A lone tryptophan sits in a loop just past a helix of the target, a YgiT-type zinc finger protein from a Candidatus Woesearchaeota archaeon. The site runs from there along the helix to a patch of aromatic and acidic side chains, and the binder is a nanobody.

Target: MIKCYECGKGNLLKKQAEYRQYDILIGKFPAEVCSKCGEVFFSSESVDKIEEKLKKKNLWGLGSQTTIGTSGNSLDIKLGKKLVEFFDLQKGQRVIIEPKSSNRFEVEIVK

Starting nanobody: QVQLVESGGGLVQAGDSLRVSCAGSGFTFFRYAMGWFRQAPGKEREFVASINTDGRTNYADSVRGRFTISRDNAESMMYLQMNSLKPEDTAVYYCAASIDLGRSRLYPISMKYWGQGTQVTVSS

Backbone model:
Amino acid sequence: MIKCYECGKGNLLKKQAEYRQYDILIGKFPAEVCSKCGEVFFSSESVDKIEEKLKKKNLWGLGSQTTIGTSGNSLDIKLGKKLVEFFDLQKGQRVIIEPKSSNRFEVEIVK
Amino acid sequence: QVQLVESGGGLVQAGDSLRVSCAGSGFTFFRYAMGWFRQAPGKEREFVASINTDGRTNYADSVRGRFTISRDNAESMMYLQMNSLKPEDTAVYYCAASIDLGRSRLYPISMKYWGQGTQVTVSS
């Protein structure tokens, strides 16, 4: 009997489990679910299927690497087309910028 | 073809430091969660440290405070700085990669790619 890889106490039950990314249901995939803590573990085979589904849904590669640019005397960051389309961003939309660590900040889009 | 190649292993004395490296190729490195695992003779492979795509790290309790994982996405490299080494750290160290499922810890069952390993031996 295999004990949970996380809590060490529950049994792993074979089930189909939902995978979500960006609050979007990607699908259900074979997984092991802990009977006690509820943790979900996907095998490498399920991870491969998740990756394939993300690509089919155009949810792969929304993140990107870019550089700080300039606009006049200010610094800027250009938003990629995939990100603009995903969030349906419009010129003039309000955002809130919050630092989260010494090298991270978040941008919240305000409706 | 995906490859993960570890280097930097060796024989050191207890209390020494050692840095092991993992070079990745054949995949989009920055999109993958990366981790170090280790396996001592006669034991199962165990988690050591992980670093997610956003740079967040996690460590096994046995190495927390002594080991530091880092990544250089521009060079497709991952590193493990191992300080205050102990004989019980003796093992083959493996790098591994999978898509980032947003978890704080990596599990061998979910790893997509594995390196061949590099030996670290700590004598007393």
């Amino acid at each position: 009997m295999i004990k949970c890889y996380e809590c060490g106490k529950g049994n792993l039950l074979k089930k189909q489990a939902e995978y979500r990314q960006y609050d979007i249901l990607i699908g259900k995939f074979p997984a092991e679910v802990c009977s006690k803590c509820g943790e979900v573990f996907f095998s490498s085979e399920s991870v491969d299927k998740i990756e394939e589904k993300l690509k089919k849904k155009n949810l792969w590669g929304l993140g990107s690497q870019t550089t700080i640019g300039t606009s006049g005397n200010s610094l800027d960051i250009k938003l990629g087309k995939k990100l603009v389309e995903f969030f349906d961003l419009q010129k003039g939309q309000r955002v809130i910028i919050e630092p989260k660590s010494s090298n991270r900040f978040e941008v919240e889009i305000v409706k | 073809q995906v490859q993960l190649v570890e280097s930097g292993g060796g024989l050191v004395q207890a209390g020494d430091s050692l840095r092991v490296s993992c070079a990745g190729s054949g995949f989009t490195f920055f999109r993958y969660a990366m981790g170090w695992f280790r396996q001592a003779p006669g034991k199962e492979r165990e988690f050591v440290a992980s670093i997610n795509t956003d740079g967040r790290t996690n460590y096994a309790d046995s190495v927390r405070g002594r080991f530091t994982i880092s990544r250089d996405n521009a060079e497709s490299m991952m590193y493990l700085q191992m300080n205050s080494l102990k004989p019980e750290d003796t093992a083959v160290y493996y790098c591994a990669a999978s898509i980032d499922l947003g978890r704080s810890r990596l599990y061998p069952i979910s790893m997509k790619y594995w390196g061949q390993g590099t030996q670290v031996t700590v004598s007393s």

Structures and outcomes here are all in silico predictions from a model's assessment of the interface, not measurements. Numbering is sequential along each chain, with no antibody scheme.

Initially, CDR3 makes most of the contacts. Its I99 lies against the target's tryptophan, W60, and the neighboring helix, while L101, Y107 and I109 meet target tyrosines, and R103 and K112 pair with target carboxylates. Each trial is compared with the reference, the best design so far.

Trial 1 is S110L, at a CDR3 serine that hydrogen-bonds to the backbone of the target's F42. The mutation is computed to be unfavorable, and the model cannot place the variant reliably. Leucine has no hydroxyl for that bond and is probably too bulky so near the target's main chain.

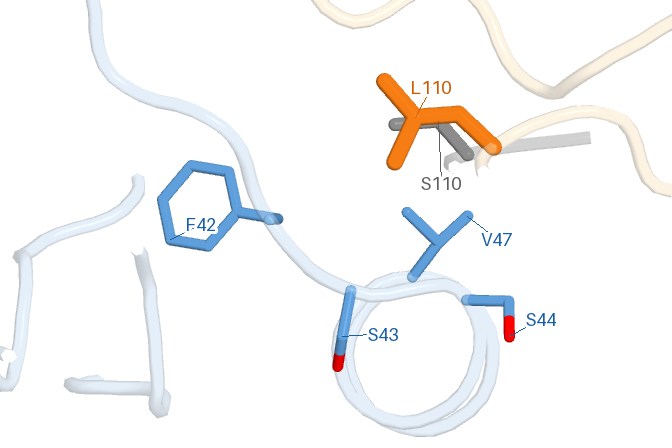
S110L beside target F42, S43, S44 and V47, with the old side chain gray, the new one orange and the target blue. Throughout, dashed lines are the polar contacts of just the one model drawn; the text counts only contacts that most of the models share.

Trial 2, L101G, removes a CDR3 side chain that rests on the target's Y19. This variant is much less likely to bind, by the model, and has no dependable pose. Glycine presumably both uncovers a hydrophobic surface and loosens the loop.

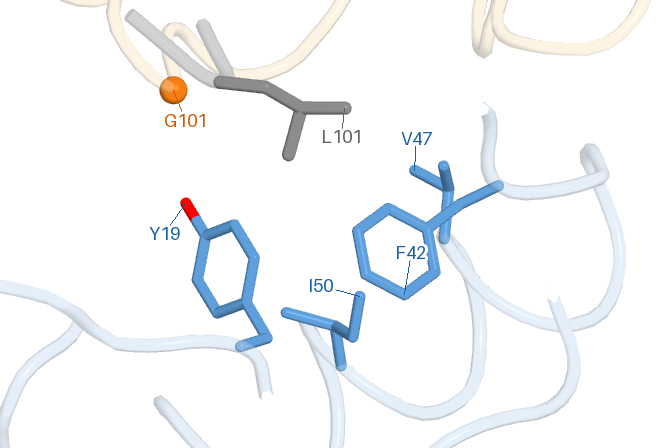
L101G with target Y19, F42, V47 and I50.

In trial 3, R105Y replaces a CDR3 arginine that only grazes the target's Y5 and E6. The result is inferior by the score, with an uncertain pose. Even at light contact, a positive charge may suit this acidic edge better than a ring.

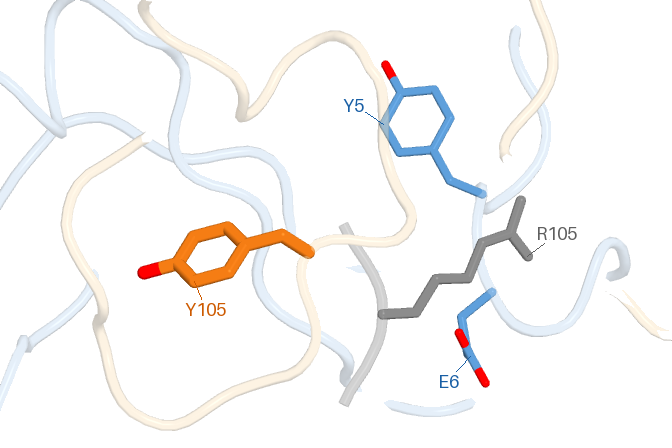
R105Y laid onto the reference pose, near target Y5 and E6.

Trial 4 combines R56F+S98N+R103V. R56 in CDR2 brushes the target's R104 and S98 its V47, while R103 forms a salt bridge with target E39 and a hydrogen bond to the V40 backbone. The set is expected to hurt, and no convincing complex emerges. Valine cannot make the arginine's bonds, but the three effects cannot be separated.

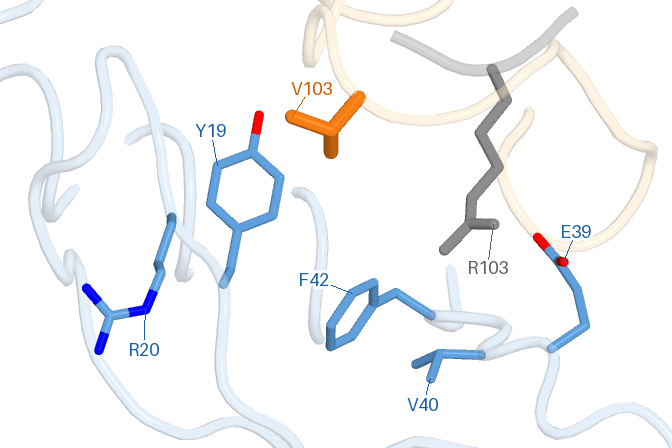
R103V laid onto the reference pose, with target Y19, R20, E39, V40 and F42.

Trial 5 is T57I+R103G+I109V. T57 in CDR2 has no lasting contact, R103 holds the same salt bridge, and I109 lies on the target's Y5 and S43, its backbone bonded to that of S44. This is a better predicted binder and becomes the reference. V109 keeps those contacts, I57 and G103 make no stable ones, and L101 now also reaches target F42. The salt bridge is thus dispensable here. Glycine may let the loop settle closer, though no mutation can be credited alone.

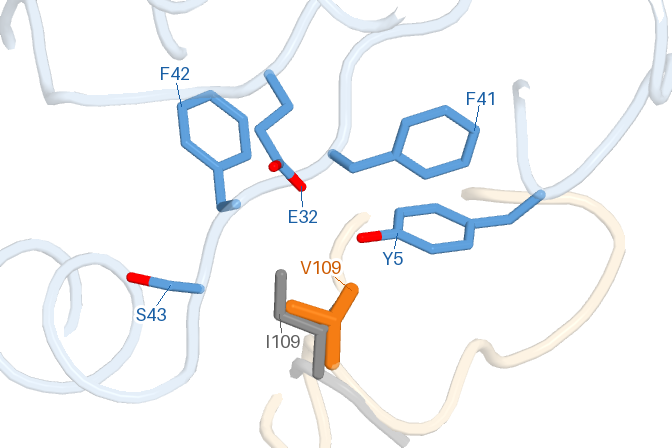
I109V with target Y5, E32, F41, F42 and S43.

Trial 6 tests M111I, at a CDR3 position just within reach of the target's S44. It is computed to be unfavorable. Isoleucine touches just as lightly, and R105 gains a bond to the target's Y5 backbone, but Y32 loses its bond to target E51 and I99 leaves target I50. The branched side chain perhaps shifts the base of the loop.

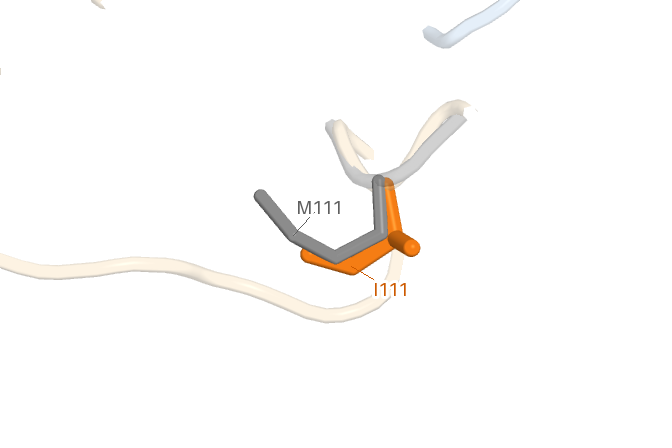
M111I, with no target residue near enough to draw.

Trial 7 brings F30Y+Y32F+S98D. In CDR1, F30 covers the target's G63, S64 and Q65, and Y32 leans on W60 while hydrogen-bonding to E51. S98 skims target V47. The variant is far inferior by the score and cannot be positioned with confidence. An aspartate near the acidic helix could be repelled, or the hydroxyl added at 30 could fit badly.

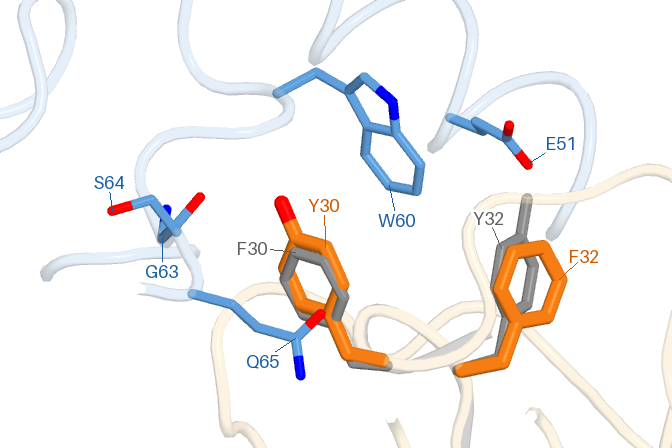
F30Y+Y32F laid onto the reference pose, with target E51, W60, G63, S64 and Q65.

In trial 8, D54Q alters a CDR2 aspartate whose backbone bonds to the target's R104. It is expected to hurt considerably. The backbone bond survives, though binder R31 loses its bond to the target's G61 backbone. The contacts hardly explain so large a drop, but the negative charge may matter beside the target's arginine.

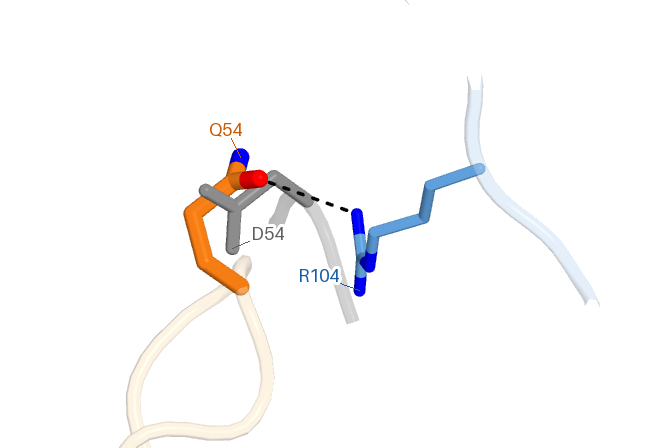
D54Q and target R104.

Trial 9, F30Y+D54H+I99F, revisits F30 on the target's G63–Q65 stretch and D54 beside its R104, and enlarges I99, which nestles among target V47, I50, E51 and W60. The model finds it much less likely to bind and offers no trustworthy pose. A ring may overcrowd the space at 99, but the aspartate is gone again too, and F30Y recurs.

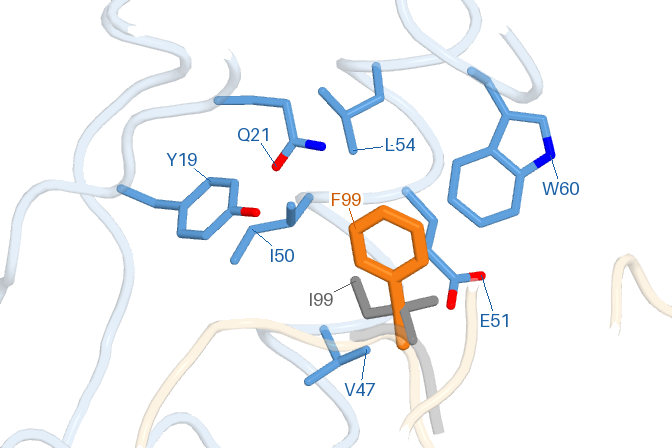
I99F amid target Y19, Q21, V47, I50, E51, L54 and W60.

Trial 10 is R31S+S98N+P108L. R31 lies on the target's W60 and G61 and bonds to the backbones of G61 and G63, S98 is at the edge of target V47, and P108 has no regular partner. The combination is superior by the score and is carried forward as the reference. S31 and L108 stay clear of the target, and N98 lightly meets its V47 and E51. New backbone hydrogen bonds link framework N73 to target Q65 and CDR3 S104 to target E39, and L101 extends to V47. Meanwhile Y32 loses its bond to target E51, and D54 its bond to R104. This suggests a general reseating of the binder, with no single mutation identifiable as the cause.

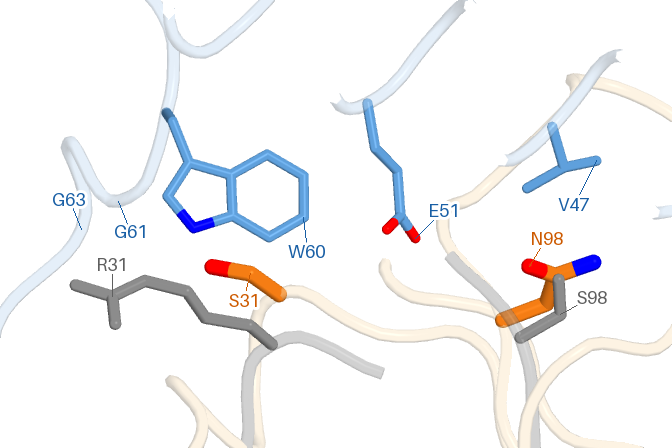
R31S+S98N with target V47, E51, W60, G61 and G63.

Trial 11 makes Y107L, where the tyrosine lies against the target's Y5, E6 and F41 and hydrogen-bonds to E6. This is a much poorer predicted binder. Leucine still touches both aromatics but lets go of E6, as does the salt bridge from binder R105, and a new bond from S104 to E6 does not compensate. Tyrosine probably suits this patch by offering a ring to the aromatics and a hydroxyl to the acid.

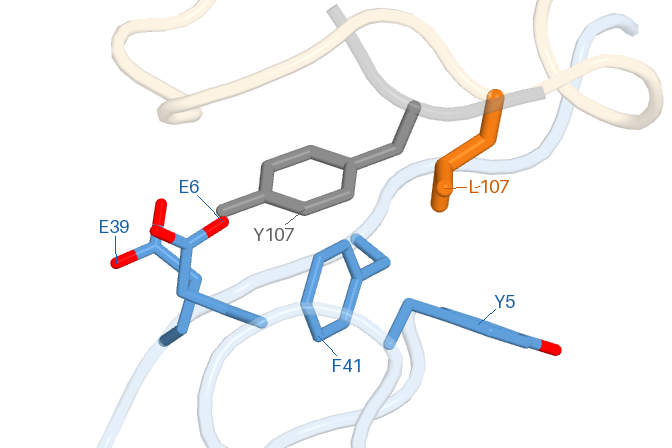
Y107L with target Y5, E6, E39 and F41.

Trial 12 takes Y32F alone, at a tyrosine that now only rests on the target's W60. The mutation is computed to be favorable and joins the reference. Phenylalanine keeps that contact. With the bond to target E51 already gone, the hydroxyl may have carried a desolvation cost for no return.

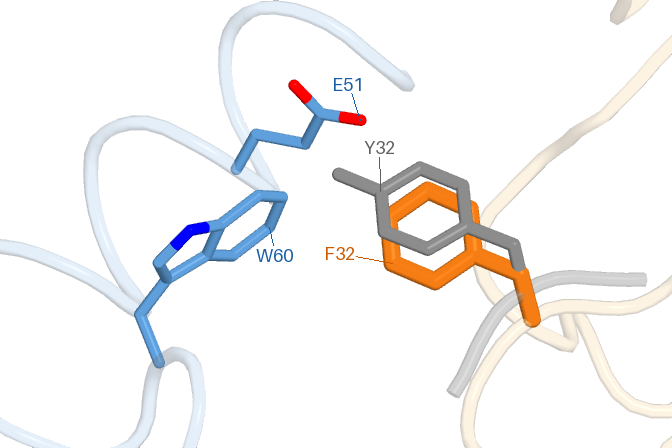
Y32F beside target E51 and W60.

Trial 13 is L101V+S104K+Y107T. L101 covers the target's Y19, F42 and V47, S104 bonds to its E39, and Y107 spans Y5, E6, E39 and F41. The variant is markedly inferior by the score. V101 keeps its partners and K104 lies along target E6 and E39, but T107 retains only Y5. N98 moves onto target V47, while R105 loses its salt bridge, S110 its hydrogen bond and T28 its contact with target G63. Given trial 11, the missing tyrosine is a likely contributor.

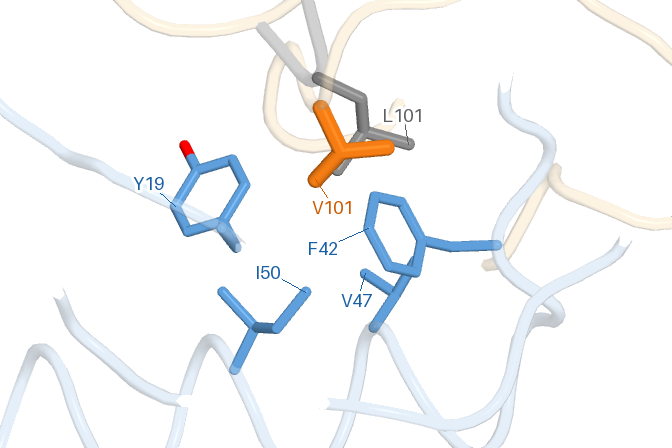
L101V with target Y19, F42, V47 and I50.

Trial 14 combines F32S+V109F+Y113F. F32 sits on the target's W60, V109 on its Y5 with a backbone bond to S44, and Y113 touches and hydrogen-bonds to its E51. These changes are expected to hurt badly, and the pose is unresolved. Stripping a ring from W60 and forcing one in beside Y5 are both plausible causes.

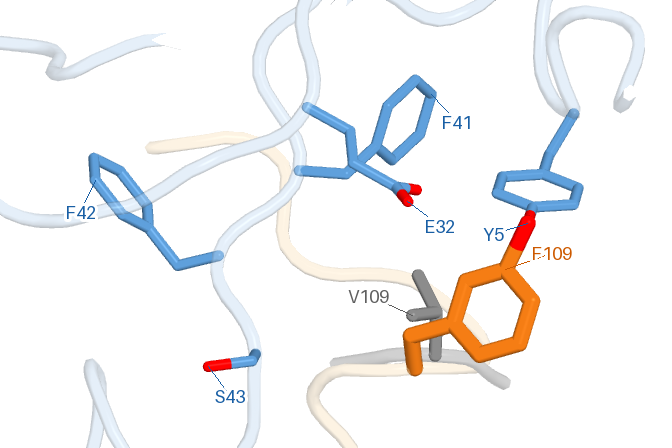
V109F with target Y5, E32, F41, F42 and S43.

In trial 15, N98Q+R105K+V109N, the old residues are N98, skimming the target's V47, R105, bonded to its Y5 backbone and paired with E6, and V109, against Y5. The variant is less likely to bind, by the model. Q98 settles onto target V47 as I99 comes away from V47 and I50, and K105 scarcely reaches Y5 or E6. N109 hydrogen-bonds to Y5 and keeps the S44 bond, while S104 loses its backbone bond to target E39 and gains a bond to E6. The new polar contacts seem a poor trade for the lost packing and salt bridge.

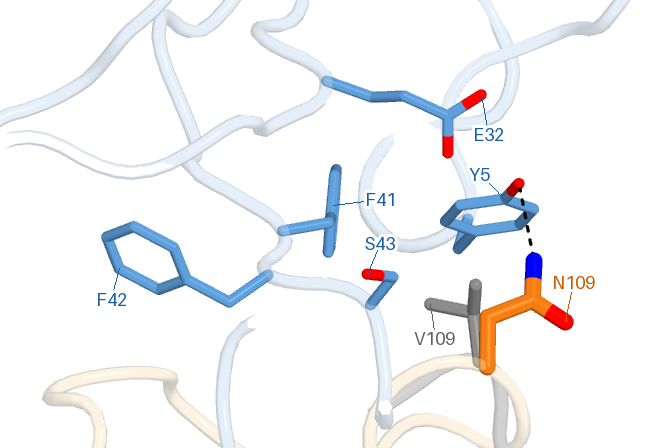
V109N with target Y5, E32, F41, F42 and S43.

Trial 16 is F30W+D100N+Y113F. F30 covers the target's G63–Q65, D100 bonds through its backbone to target Y19, and Y113 bonds to target E51. The outcome is a poorer predicted binder. W30 and N100 preserve their contacts, but F113 can only lean on E51. N73 loses its bond to target Q65, and S104 and Y107 lose bonds to E39, though S104 picks up E6. The thinner hydrogen-bond network may account for the decline.

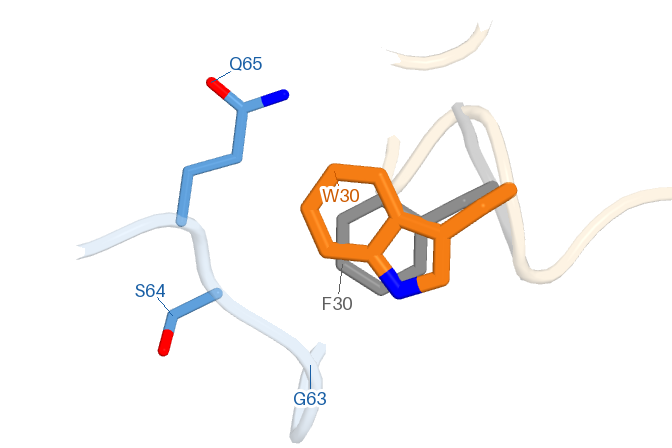
F30W against target G63, S64 and Q65.

Trial 17, L108P+V109I+K112R, restores two starting residues, at the non-contacting L108 and at V109 beside the target's Y5 and S44. It also replaces K112, which bridges target D48 and E51. The set is computed to be unfavorable. Contacts at 108 and 109 are unchanged, but R112 pairs only with D48. Lysine may fit better between the two acids, although the reversions could also matter.

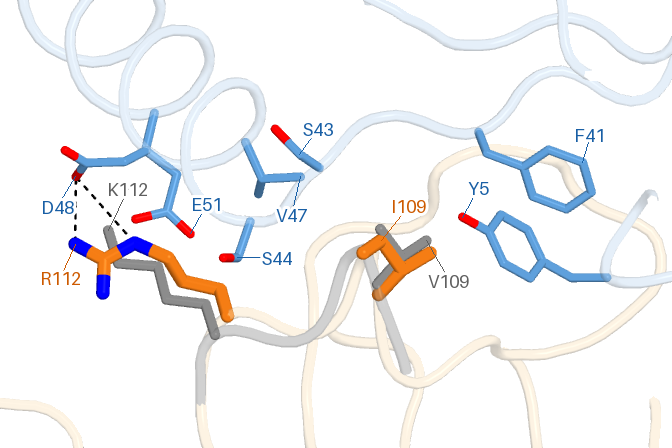
V109I+K112R with target Y5, F41, S43, S44, V47, D48 and E51.

The best design overall comes from trial 12 and carries R31S+Y32F+T57I+S98N+R103G+P108L+I109V. It is a far better predicted binder than the start, with a confidently modelled interface.

Final nanobody: QVQLVESGGGLVQAGDSLRVSCAGSGFTFFSFAMGWFRQAPGKEREFVASINTDGRINYADSVRGRFTISRDNAESMMYLQMNSLKPEDTAVYYCAANIDLGGSRLYLVSMKYWGQGTQVTVSS

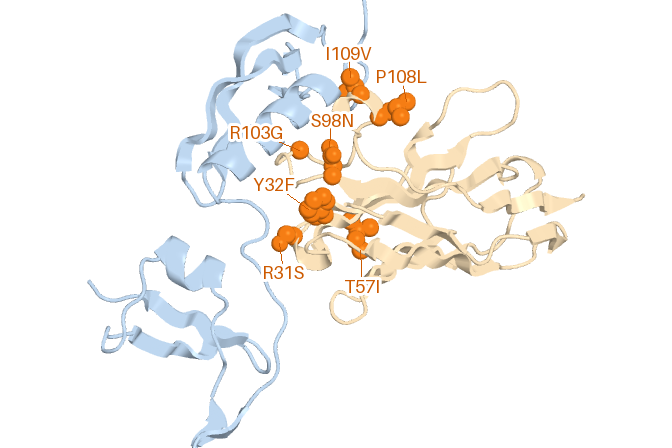
The final complex, target pale blue and binder pale orange, with side chains that differ from the start as orange spheres.

Against this target, the predictions favor hydrophobic contacts bordered by polar bonds. The clearest preferences, from single mutations, are leucine at binder position 101 over the target's Y19, F42 and V47, tyrosine at 107 across its aromatic and acidic patch, and phenylalanine at 32 on W60 once the bond to E51 is absent. They also favor serine at 110 for the target's F42 backbone and arginine at 105 beside E6, with D54 and M111 left alone despite their sparse contacts.

Combined mutations give softer support to isoleucine at 99 against the helix, phenylalanine at 30 on the target's G63–Q65, a compact aliphatic residue at 109, and K112 and Y113 facing the helix's acids. Arginines at 31 and 103 appear expendable. By the model, the things to avoid are stripping the side chain from 101, replacing the ring at 107, adding bulk at 110 and, less certainly, putting rings at 99 or 109, tyrosine at 30 or an acid at 98.